# Fitting a minibinder to a FeoA-like domain

How can one small protein cover a greasy patch, satisfy the backbone of an exposed strand and accommodate the charges around both? This site poses all three problems. The target is the ferrous iron transporter FeoA-like domain-containing protein from Methanocorpusculum, and the binder has 68 residues. Every structure and outcome here comes from a model's prediction, not from an experiment.

Target sequence: MQNASVRLCDIPAGRSASVLGFIDGTNFGFRSRLLELGLTRGCRVRVTGCAPLGDPMMISVRGCQLAIRKDDAADICVAAV

Starting binder: SRRSASFEEAAAALMRNPDPRLVRQLRRAHRRARRSGAEPVEVELVDRRGRRVTAIVDRDRFVLARRQ

The predicted pose of the binder on its target:
């Protein structure tokens, strides 16, 4: 319960996390599109890899694979699982 | 200053051997998003294997998504 919330960009490849939400200030339209892809509270995501230079990262959510920049993943709060 | 991934890097992360035309389409979508303001531009692209890739692009951000 007291596991500190972290950001999606902090989850290592090969690990999963549960989405808690977005930070304040995230662009509404962009956030809405990510929510439609399944980045909703309680949804499980798995970090499947990271590009050789460390960015972007790849995640799997609800049958989709996403390439997302770490700066954008930093806007997503998660609980490590 | 912080380094951010390029369109080439994002395409390569999601696809093996991405079509250069896909990268050009992503850049075009980004230019459109910068002109249109706050709303993201969403475009459907097709990779070399014929699979659909969705690009969600706004002024400073982008995400590529591929159904598995």
């Amino acid at each position: 319960m007291q596991n500190a919330s972290v950001r999606l960009c902090d989850i290592p490849a090969g690990r999963s996390a549960s989405v808690l939400g977005f930070i304040d200030g995230t662009n509404f339209g962009f956030r809405s599109r990510l929510l439609e892809l399944g980045l909703t509270r309680g949804c499980r995501v798995r970090v499947t890899g990271c590009a050789p230079l460390g960015d972007p990262m790849m995640i799997s959510v609800r049958g989709c694979q996403l390439a997302i920049r770490k700066d954008d993943a930093a806007d997503i709060c998660v609980a490590a699982v | 200053s912080r380094r951010s991934a390029s369109f080439e890097e994002a395409a390569a992360a999601l696809m093996r051997n991405p079509d250069p035309r896909l990268v050009r389409q992503l850049r075009r979508a980004h230019r459109r998003a910068r002109r249109s303001g706050a709303e993201p531009v969403e475009v459907e692209l097709v990779d070399r294997r014929g699979r659909r890739v969705t690009a969600i692009v706004d002024r400073d951000r982008f995400v590529l998504a591929r159904r598995q």

Initially, the binder's third strand pairs with target Gln65 and Ala67. Binder Ile56 and Val63 cover the nonpolar patch around target Phe30, while the binder's first helix lies along target Pro56 and Met58. Each design makes replacements in the baseline, the best binder so far.

## 1. R2D/L64V

Q: Consider R2D/L64V. Does it raise, lower or preserve predicted binding?

A: It lowers predicted binding sharply, and the baseline stays. Binder Arg2 forms a salt bridge with target Asp71, and binder Leu64 shares a backbone hydrogen bond with target Ala67. The new design has no reliable placement, so repulsion between the aspartates is only a possible cause.

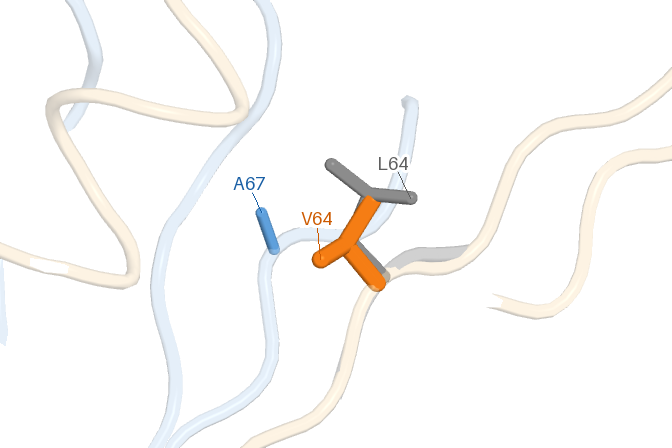
L64V beside target Ala67, with the old side chain gray, the new one orange and the target blue. Throughout, dashed lines are the polar contacts of just the one model drawn; a bond that most other predictions lack is treated as absent in the text.

## 2. R61S/V63M

Q: In which direction does R61S/V63M push predicted binding?

A: Steeply downward in the model, which cannot settle on a complex. In the baseline, binder Arg61 pairs with target Asp72 and Asp75, while binder Val63 nestles among target Phe30, Leu34, Leu66 and Ile68. Serine removes a charge, and methionine may overfill that space. Neither is kept.

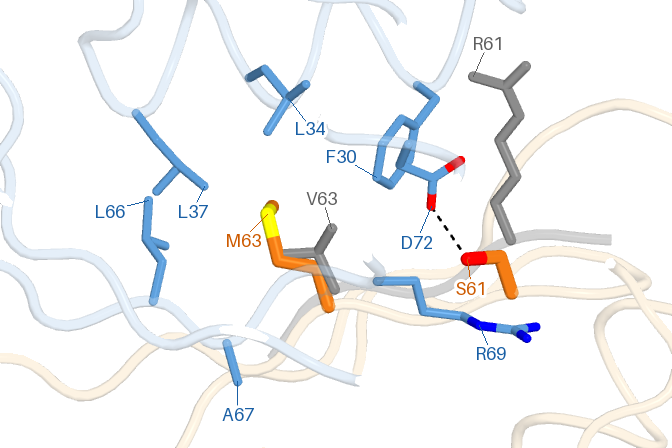
R61S/V63M among target residues including Phe30, Leu34, Leu66 and Asp72.

## 3. A13L

Q: In your view, is A13L expected to make the binder stick better?

A: Yes, predicted binding improves, and this becomes the baseline. On the binder's first helix, Ala13 rests on target Met58 alone, whereas leucine also reaches target Cys50, Pro56 and Met57. Covering this largely nonpolar surface apparently outweighs contacts lost at binder Arg2, Arg3 and Ala5, including the salt bridge to target Asp71.

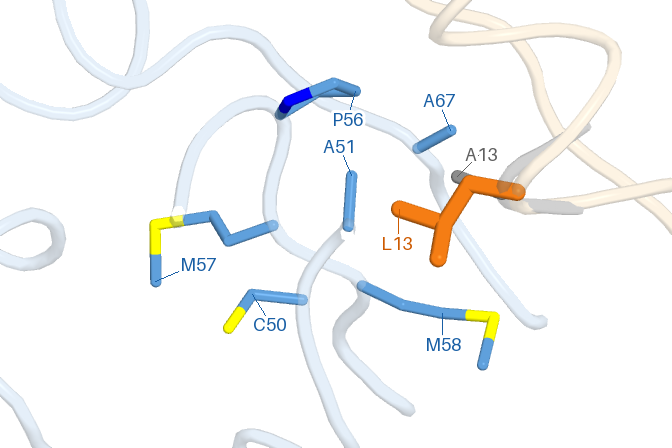
A13L with target Cys50, Pro56, Met57 and Met58.

## 4. A10W

Q: Would swapping the baseline for A10W improve modelled binding?

A: No, it is a large predicted setback and is discarded. Binder Ala10, on the first helix, only grazes target Pro56 and Ala67. Tryptophan may be too bulky for the gap, though the resulting complex is too uncertain to show this.

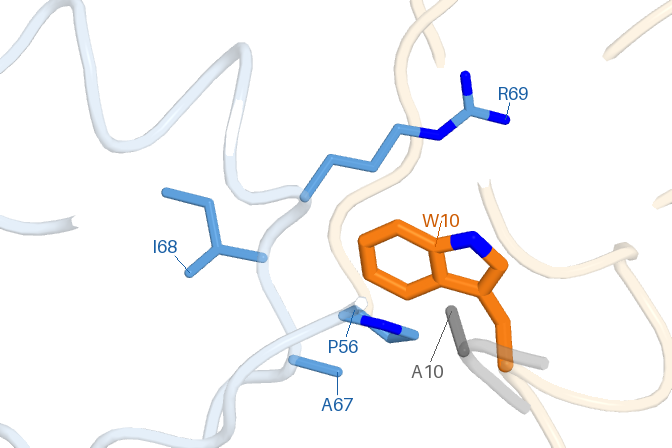
A10W with target Pro56, Ala67, Ile68 and Arg69.

## 5. A5E/I56L

Q: Does A5E/I56L outperform the baseline in predicted binding?

A: No, it is predicted to underperform badly, with no dependable docking arrangement. Binder Ala5 sits against target Asp55, which could repel glutamate. Binder Ile56 fits against target Phe30, Arg33 and Leu37, where leucine's different branching might fit poorly. Either could be responsible, and both are dropped.

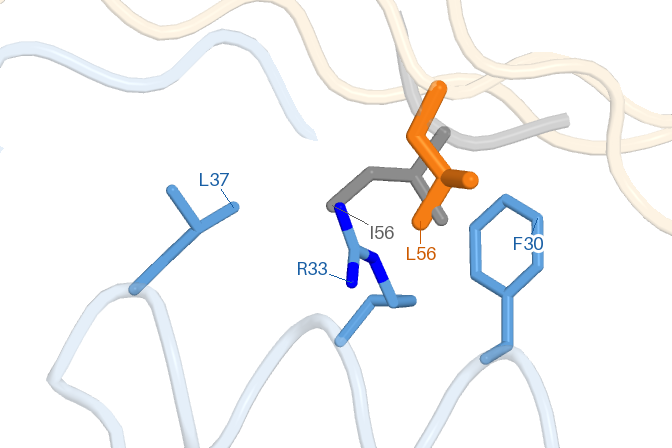
I56L with target Phe30, Arg33 and Leu37.

## 6. A10M/R66Q

Q: What is A10M/R66Q likely to do to computed binding?

A: Likely diminish it, the model says, so the baseline holds. Binder Met10 presses on target Pro56, Ala67, Ile68 and Arg69, where alanine made little contact. Binder Gln66 retains arginine's backbone bond to target Gln65. The added contact may amount to crowding, although losing the arginine could also matter.

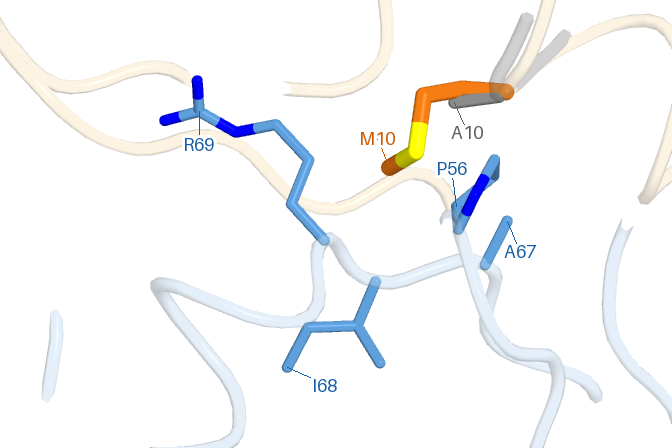
A10M with target Pro56, Ala67, Ile68 and Arg69.

## 7. N17E/E42T

Q: Consider N17E/E42T. Does predicted binding rise, fall or hold?

A: Predicted binding rises, and both replacements carry forward. On the binder's first strand, Thr42 hydrogen-bonds to target Arg33 in place of glutamate's salt bridge. Binder loop position 17 has no lasting target contact before or after. These contacts do not explain the gain.

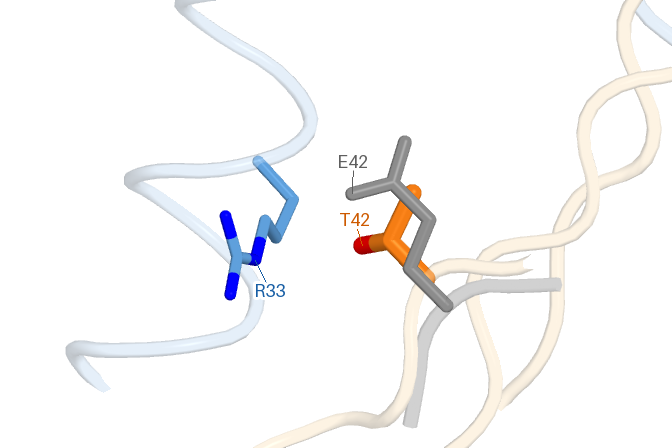
E42T beside target Arg33.

## 8. S6Q/V41I

Q: Which way does S6Q/V41I move modelled binding?

A: Upward, by prediction, giving a new baseline. Neither original residue steadily touches the target. Now binder Gln6 brushes target Arg69, and binder Ile41 brushes target Arg33, which also gains a hydrogen bond to the backbone of binder Pro40. This design alone cannot divide the credit.

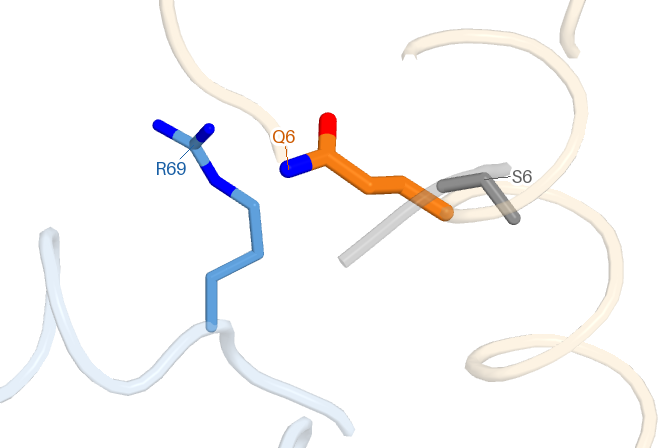
S6Q beside target Arg69.

## 9. L13Q

Q: Would you expect L13Q to tighten the modelled grip?

A: No, predicted binding worsens, so leucine stays. Binder Gln13 touches target Ala51 and Met58 but gives up target Cys50, Pro56 and Met57. A polar amide probably suits this patch less well than a hydrocarbon, and new contacts from binder Glu9, Leu14 and Arg67 do not compensate.

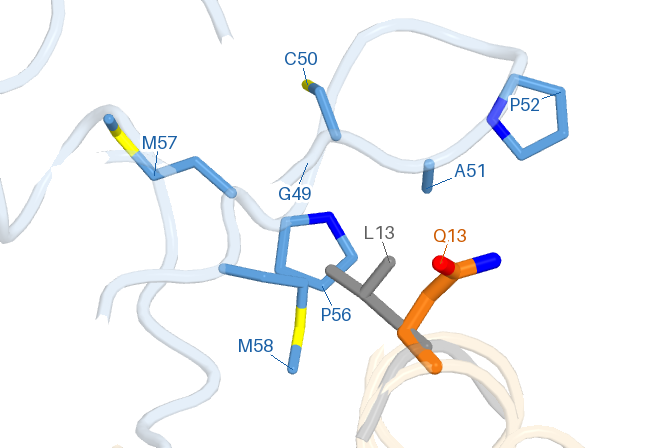
L13Q with target Cys50, Ala51, Pro56, Met57 and Met58.

## 10. L14A/F62V

Q: Would trading the baseline for L14A/F62V improve predicted binding?

A: No, the model predicts a major setback, and the baseline stands. Binder position 14 shifts from target Gln65 to Met58. Binder Phe62 leans on target Arg69, whereas valine merely skims target Ala67. Binder Leu13 also loses most of its partners, suggesting that the smaller side chains let the helix shift.

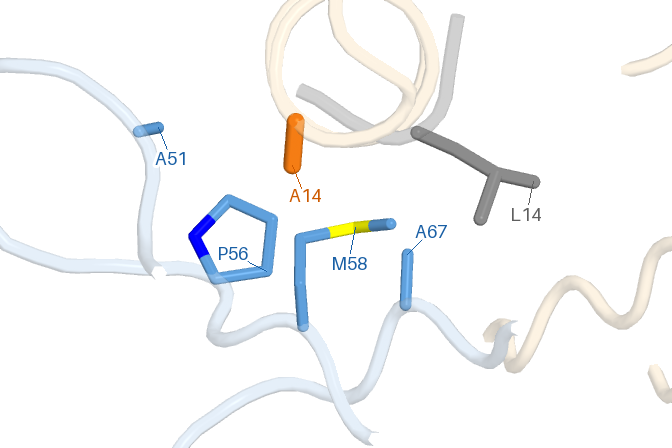
L14A near target Ala51, Pro56, Met58 and Ala67, with the old binder overlaid on the new pose.

## 11. F62I/R66N/Q68L

Q: Is F62I/R66N/Q68L predicted to outperform the baseline?

A: No, its computed binding falls far short, and it is set aside. Binder Ile62 still meets target Arg69, and binder Asn66 and Leu68 preserve the backbone bonds to target Gln65 and Gly63. Binder Pro40 loses its hold on target Arg33, but contacts at the replaced positions offer no explanation.

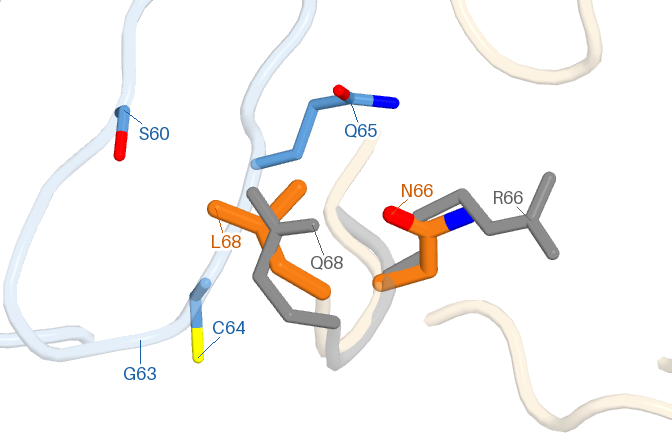
R66N/Q68L with target Ser60, Gly63, Cys64 and Gln65.

## 12. E9D/L13I/F62W

Q: What is the likely effect of E9D/L13I/F62W on modelled binding?

A: A large predicted loss, so nothing carries forward. Binder Asp9 settles against target Ala51, which glutamate only grazed, and binder Trp62 adds target Pro56 and Ala67. Binder Ile13, however, loses leucine's contacts with target Pro56 and Met57. That may contribute, but the three effects are entangled.

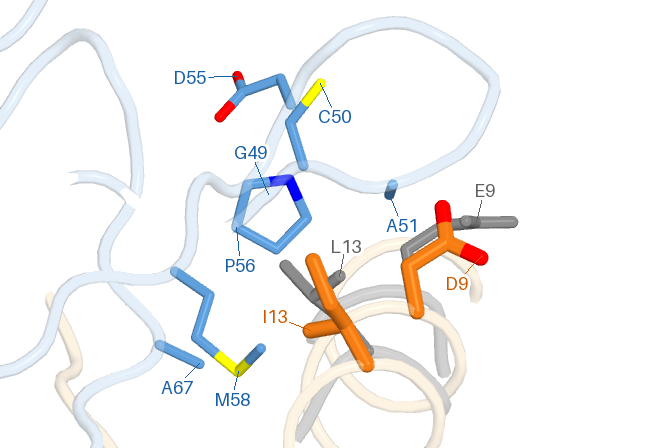
E9D/L13I with target Cys50, Ala51, Pro56 and Met58.

## 13. R16G

Q: Consider R16G. Does it raise, lower or preserve computed binding?

A: It roughly preserves computed binding, and the baseline keeps arginine. Neither residue at this binder loop position makes steady contact with the target, which probably explains the indifference.

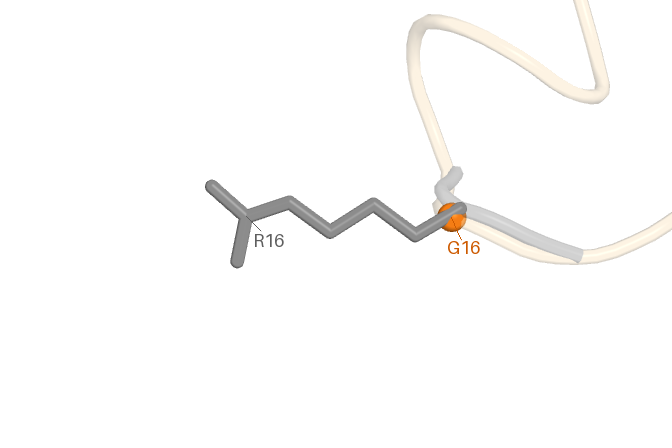
R16G, with no target residue near enough to draw.

## 14. F62Y/R67H

Q: In which direction does F62Y/R67H push predicted affinity?

A: Downward in the model, leaving the baseline unchanged. Binder Tyr62 lies against target Arg69 as phenylalanine does. Binder His67 meets target Cys64 more fully than arginine does, while binder Gln68 loses contact with target Gln65. The strand's end may be disturbed, but neither replacement is isolated.

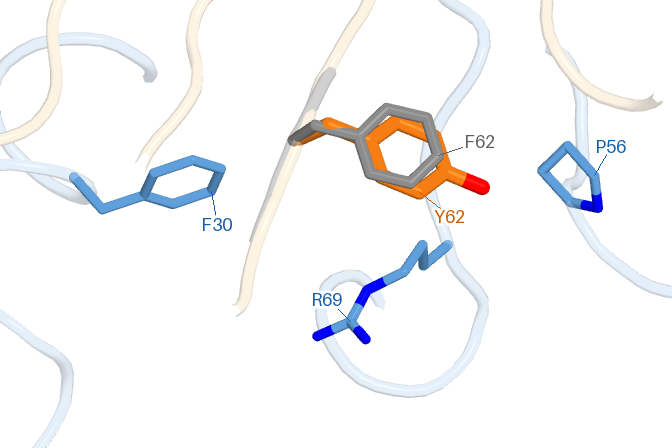
F62Y with target Phe30, Pro56 and Arg69.

## 15. I41V

Q: What do you think: does I41V make the binder stick better in the model?

A: No, predicted binding stays about level, and isoleucine remains. With valine restored, target Arg33 loses its light touch with binder position 41 and its hydrogen bond to binder Pro40. Both appear dispensable, suggesting that S6Q matters more in design 8.

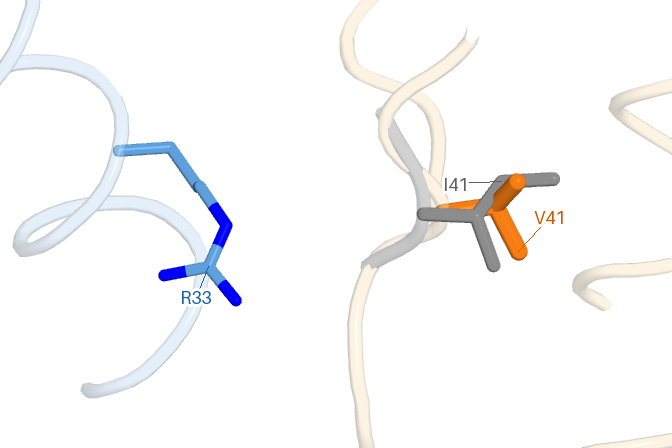
I41V beside target Arg33.

## 16. L13I/D58E

Q: Would swapping the baseline for L13I/D58E improve computed binding?

A: No, it is a severe predicted setback and is dropped. Binder Ile13 exchanges target Met57 for Ala51. In a binder loop, Asp58 scarcely reaches target Asn27 and Phe30, whereas glutamate hydrogen-bonds to the first and rests on the second. The contacts leave the decline unexplained, though isoleucine generally suits helices less well than leucine.

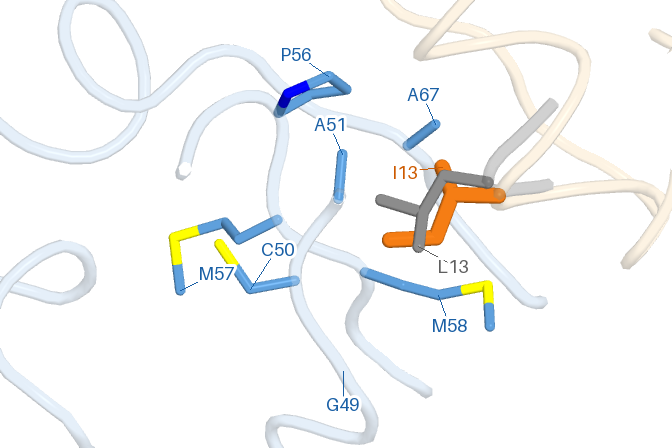
L13I with target Cys50, Ala51, Pro56, Met57 and Met58.

## 17. A10W/D58Q

Q: Does A10W/D58Q outperform the baseline in modelled binding?

A: No, it is predicted to do far worse, and the baseline holds. Binder Trp10 extends beyond alanine's reach to target Ile68 and Arg69, and binder Gln58 engages target Asn27 and Phe30. Meanwhile, binder Arg61 and Phe62 lose their packing against target Asp72 and Arg69, respectively. Together with design 4, this suggests that tryptophan crowds its neighbours.

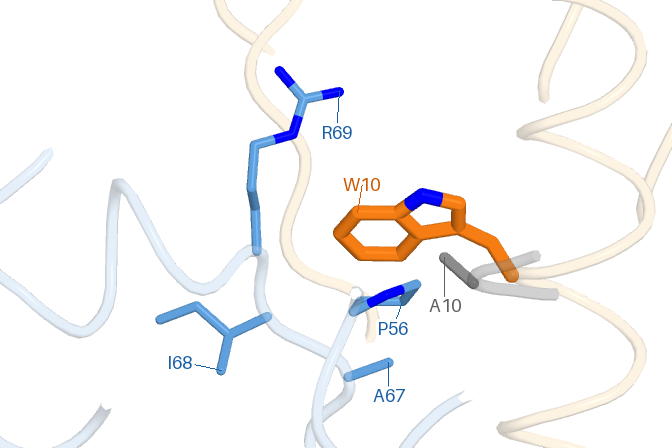
A10W with target Pro56, Ala67, Ile68 and Arg69.

## 18. E9A/M15A/F62Y

Q: What is E9A/M15A/F62Y likely to do to predicted binding?

A: Likely enhance it, according to the model, and all three replacements enter the baseline. Binder position 9 still only grazes the target, position 15 still lacks steady contact, and Tyr62 keeps the ring against target Arg69. Binder Val63 gains target Leu37. Target Arg69 gains contact with binder Arg61 but loses a bond to binder Asp60 and the nearby like charge of binder Arg3. Removing glutamate near target Asp55 may help. Tyrosine cannot claim the credit, especially given design 14.

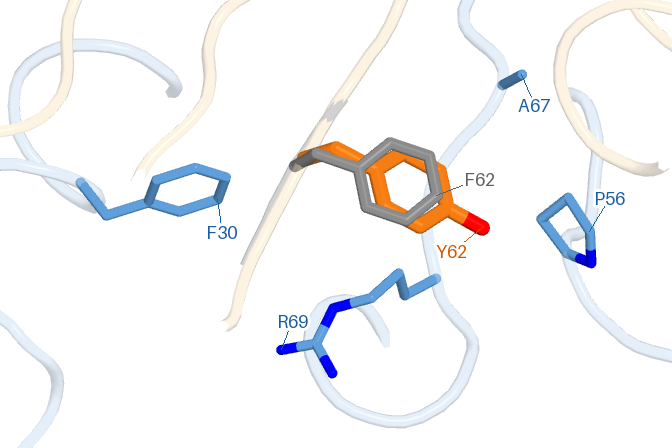
F62Y with target Phe30, Pro56, Ala67 and Arg69.

## 19. L13Q/Y62F

Q: Consider L13Q/Y62F. Does it raise, lower or preserve predicted binding?

A: It lowers predicted binding and is not kept. Binder Gln13 again forfeits target Cys50, Pro56 and Met57. Binder Phe62 stays against target Arg69, while binder Val63 loses target Leu37. Design 9 makes glutamine the likelier cause.

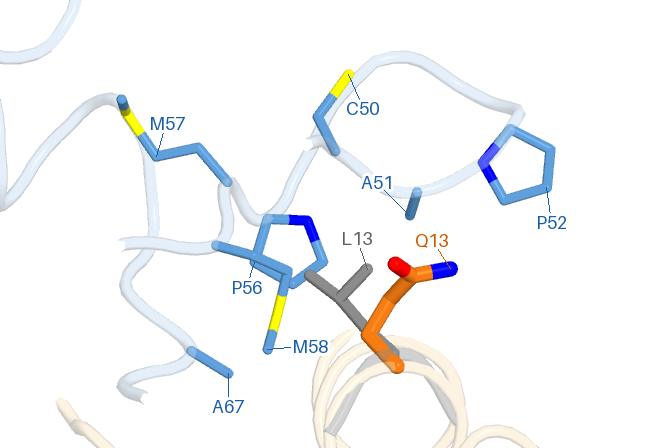
L13Q with target Cys50, Ala51, Pro56, Met57 and Met58.

## What this target wants

The best overall is design 18, predicted to bind far better than the start. It carries S6Q/E9A/A13L/M15A/N17E/V41I/E42T/F62Y.

Final binder: SRRSAQFEAAAALLAREPDPRLVRQLRRAHRRARRSGAEPITVELVDRRGRRVTAIVDRDRYVLARRQ

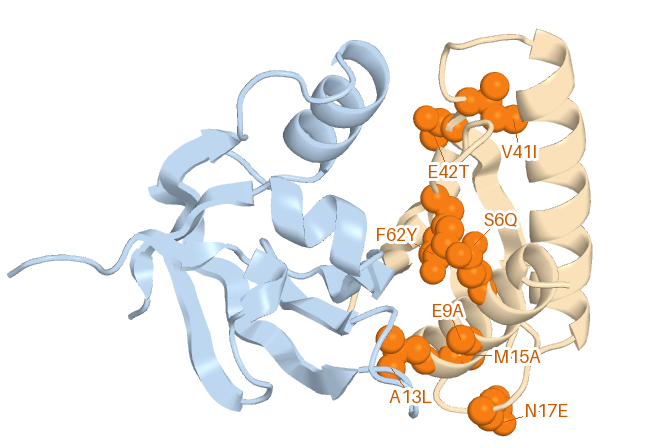
The final complex, with the target pale blue, the binder pale orange and side chains that differ from the start as orange spheres.

The predictions favor a paired strand flanked by nonpolar side chains. Binder Leu64, Arg66 and Gln68 bond through their backbones to target Ala67, Gln65 and Gly63. Binder Pro40, Ile56 and Val63 cover the surface around target Phe30. The clearest preference is for leucine at binder position 13, spanning target Cys50, Pro56, Met57 and Met58. Alanine and glutamine fare worse there, and isoleucine appears only in losing combinations.

At the rim, the favored design places binder Thr42 within hydrogen-bonding reach of target Arg33, and binder Gln6 and aromatic Tyr62 beside target Arg69, though each arrives with other replacements.

The predictions argue against bulk at binder position 10, a polar amide at 13, and shrinking 14 and 62 together. They favor side chains that fill the nonpolar patches while leaving neighbouring contacts in place.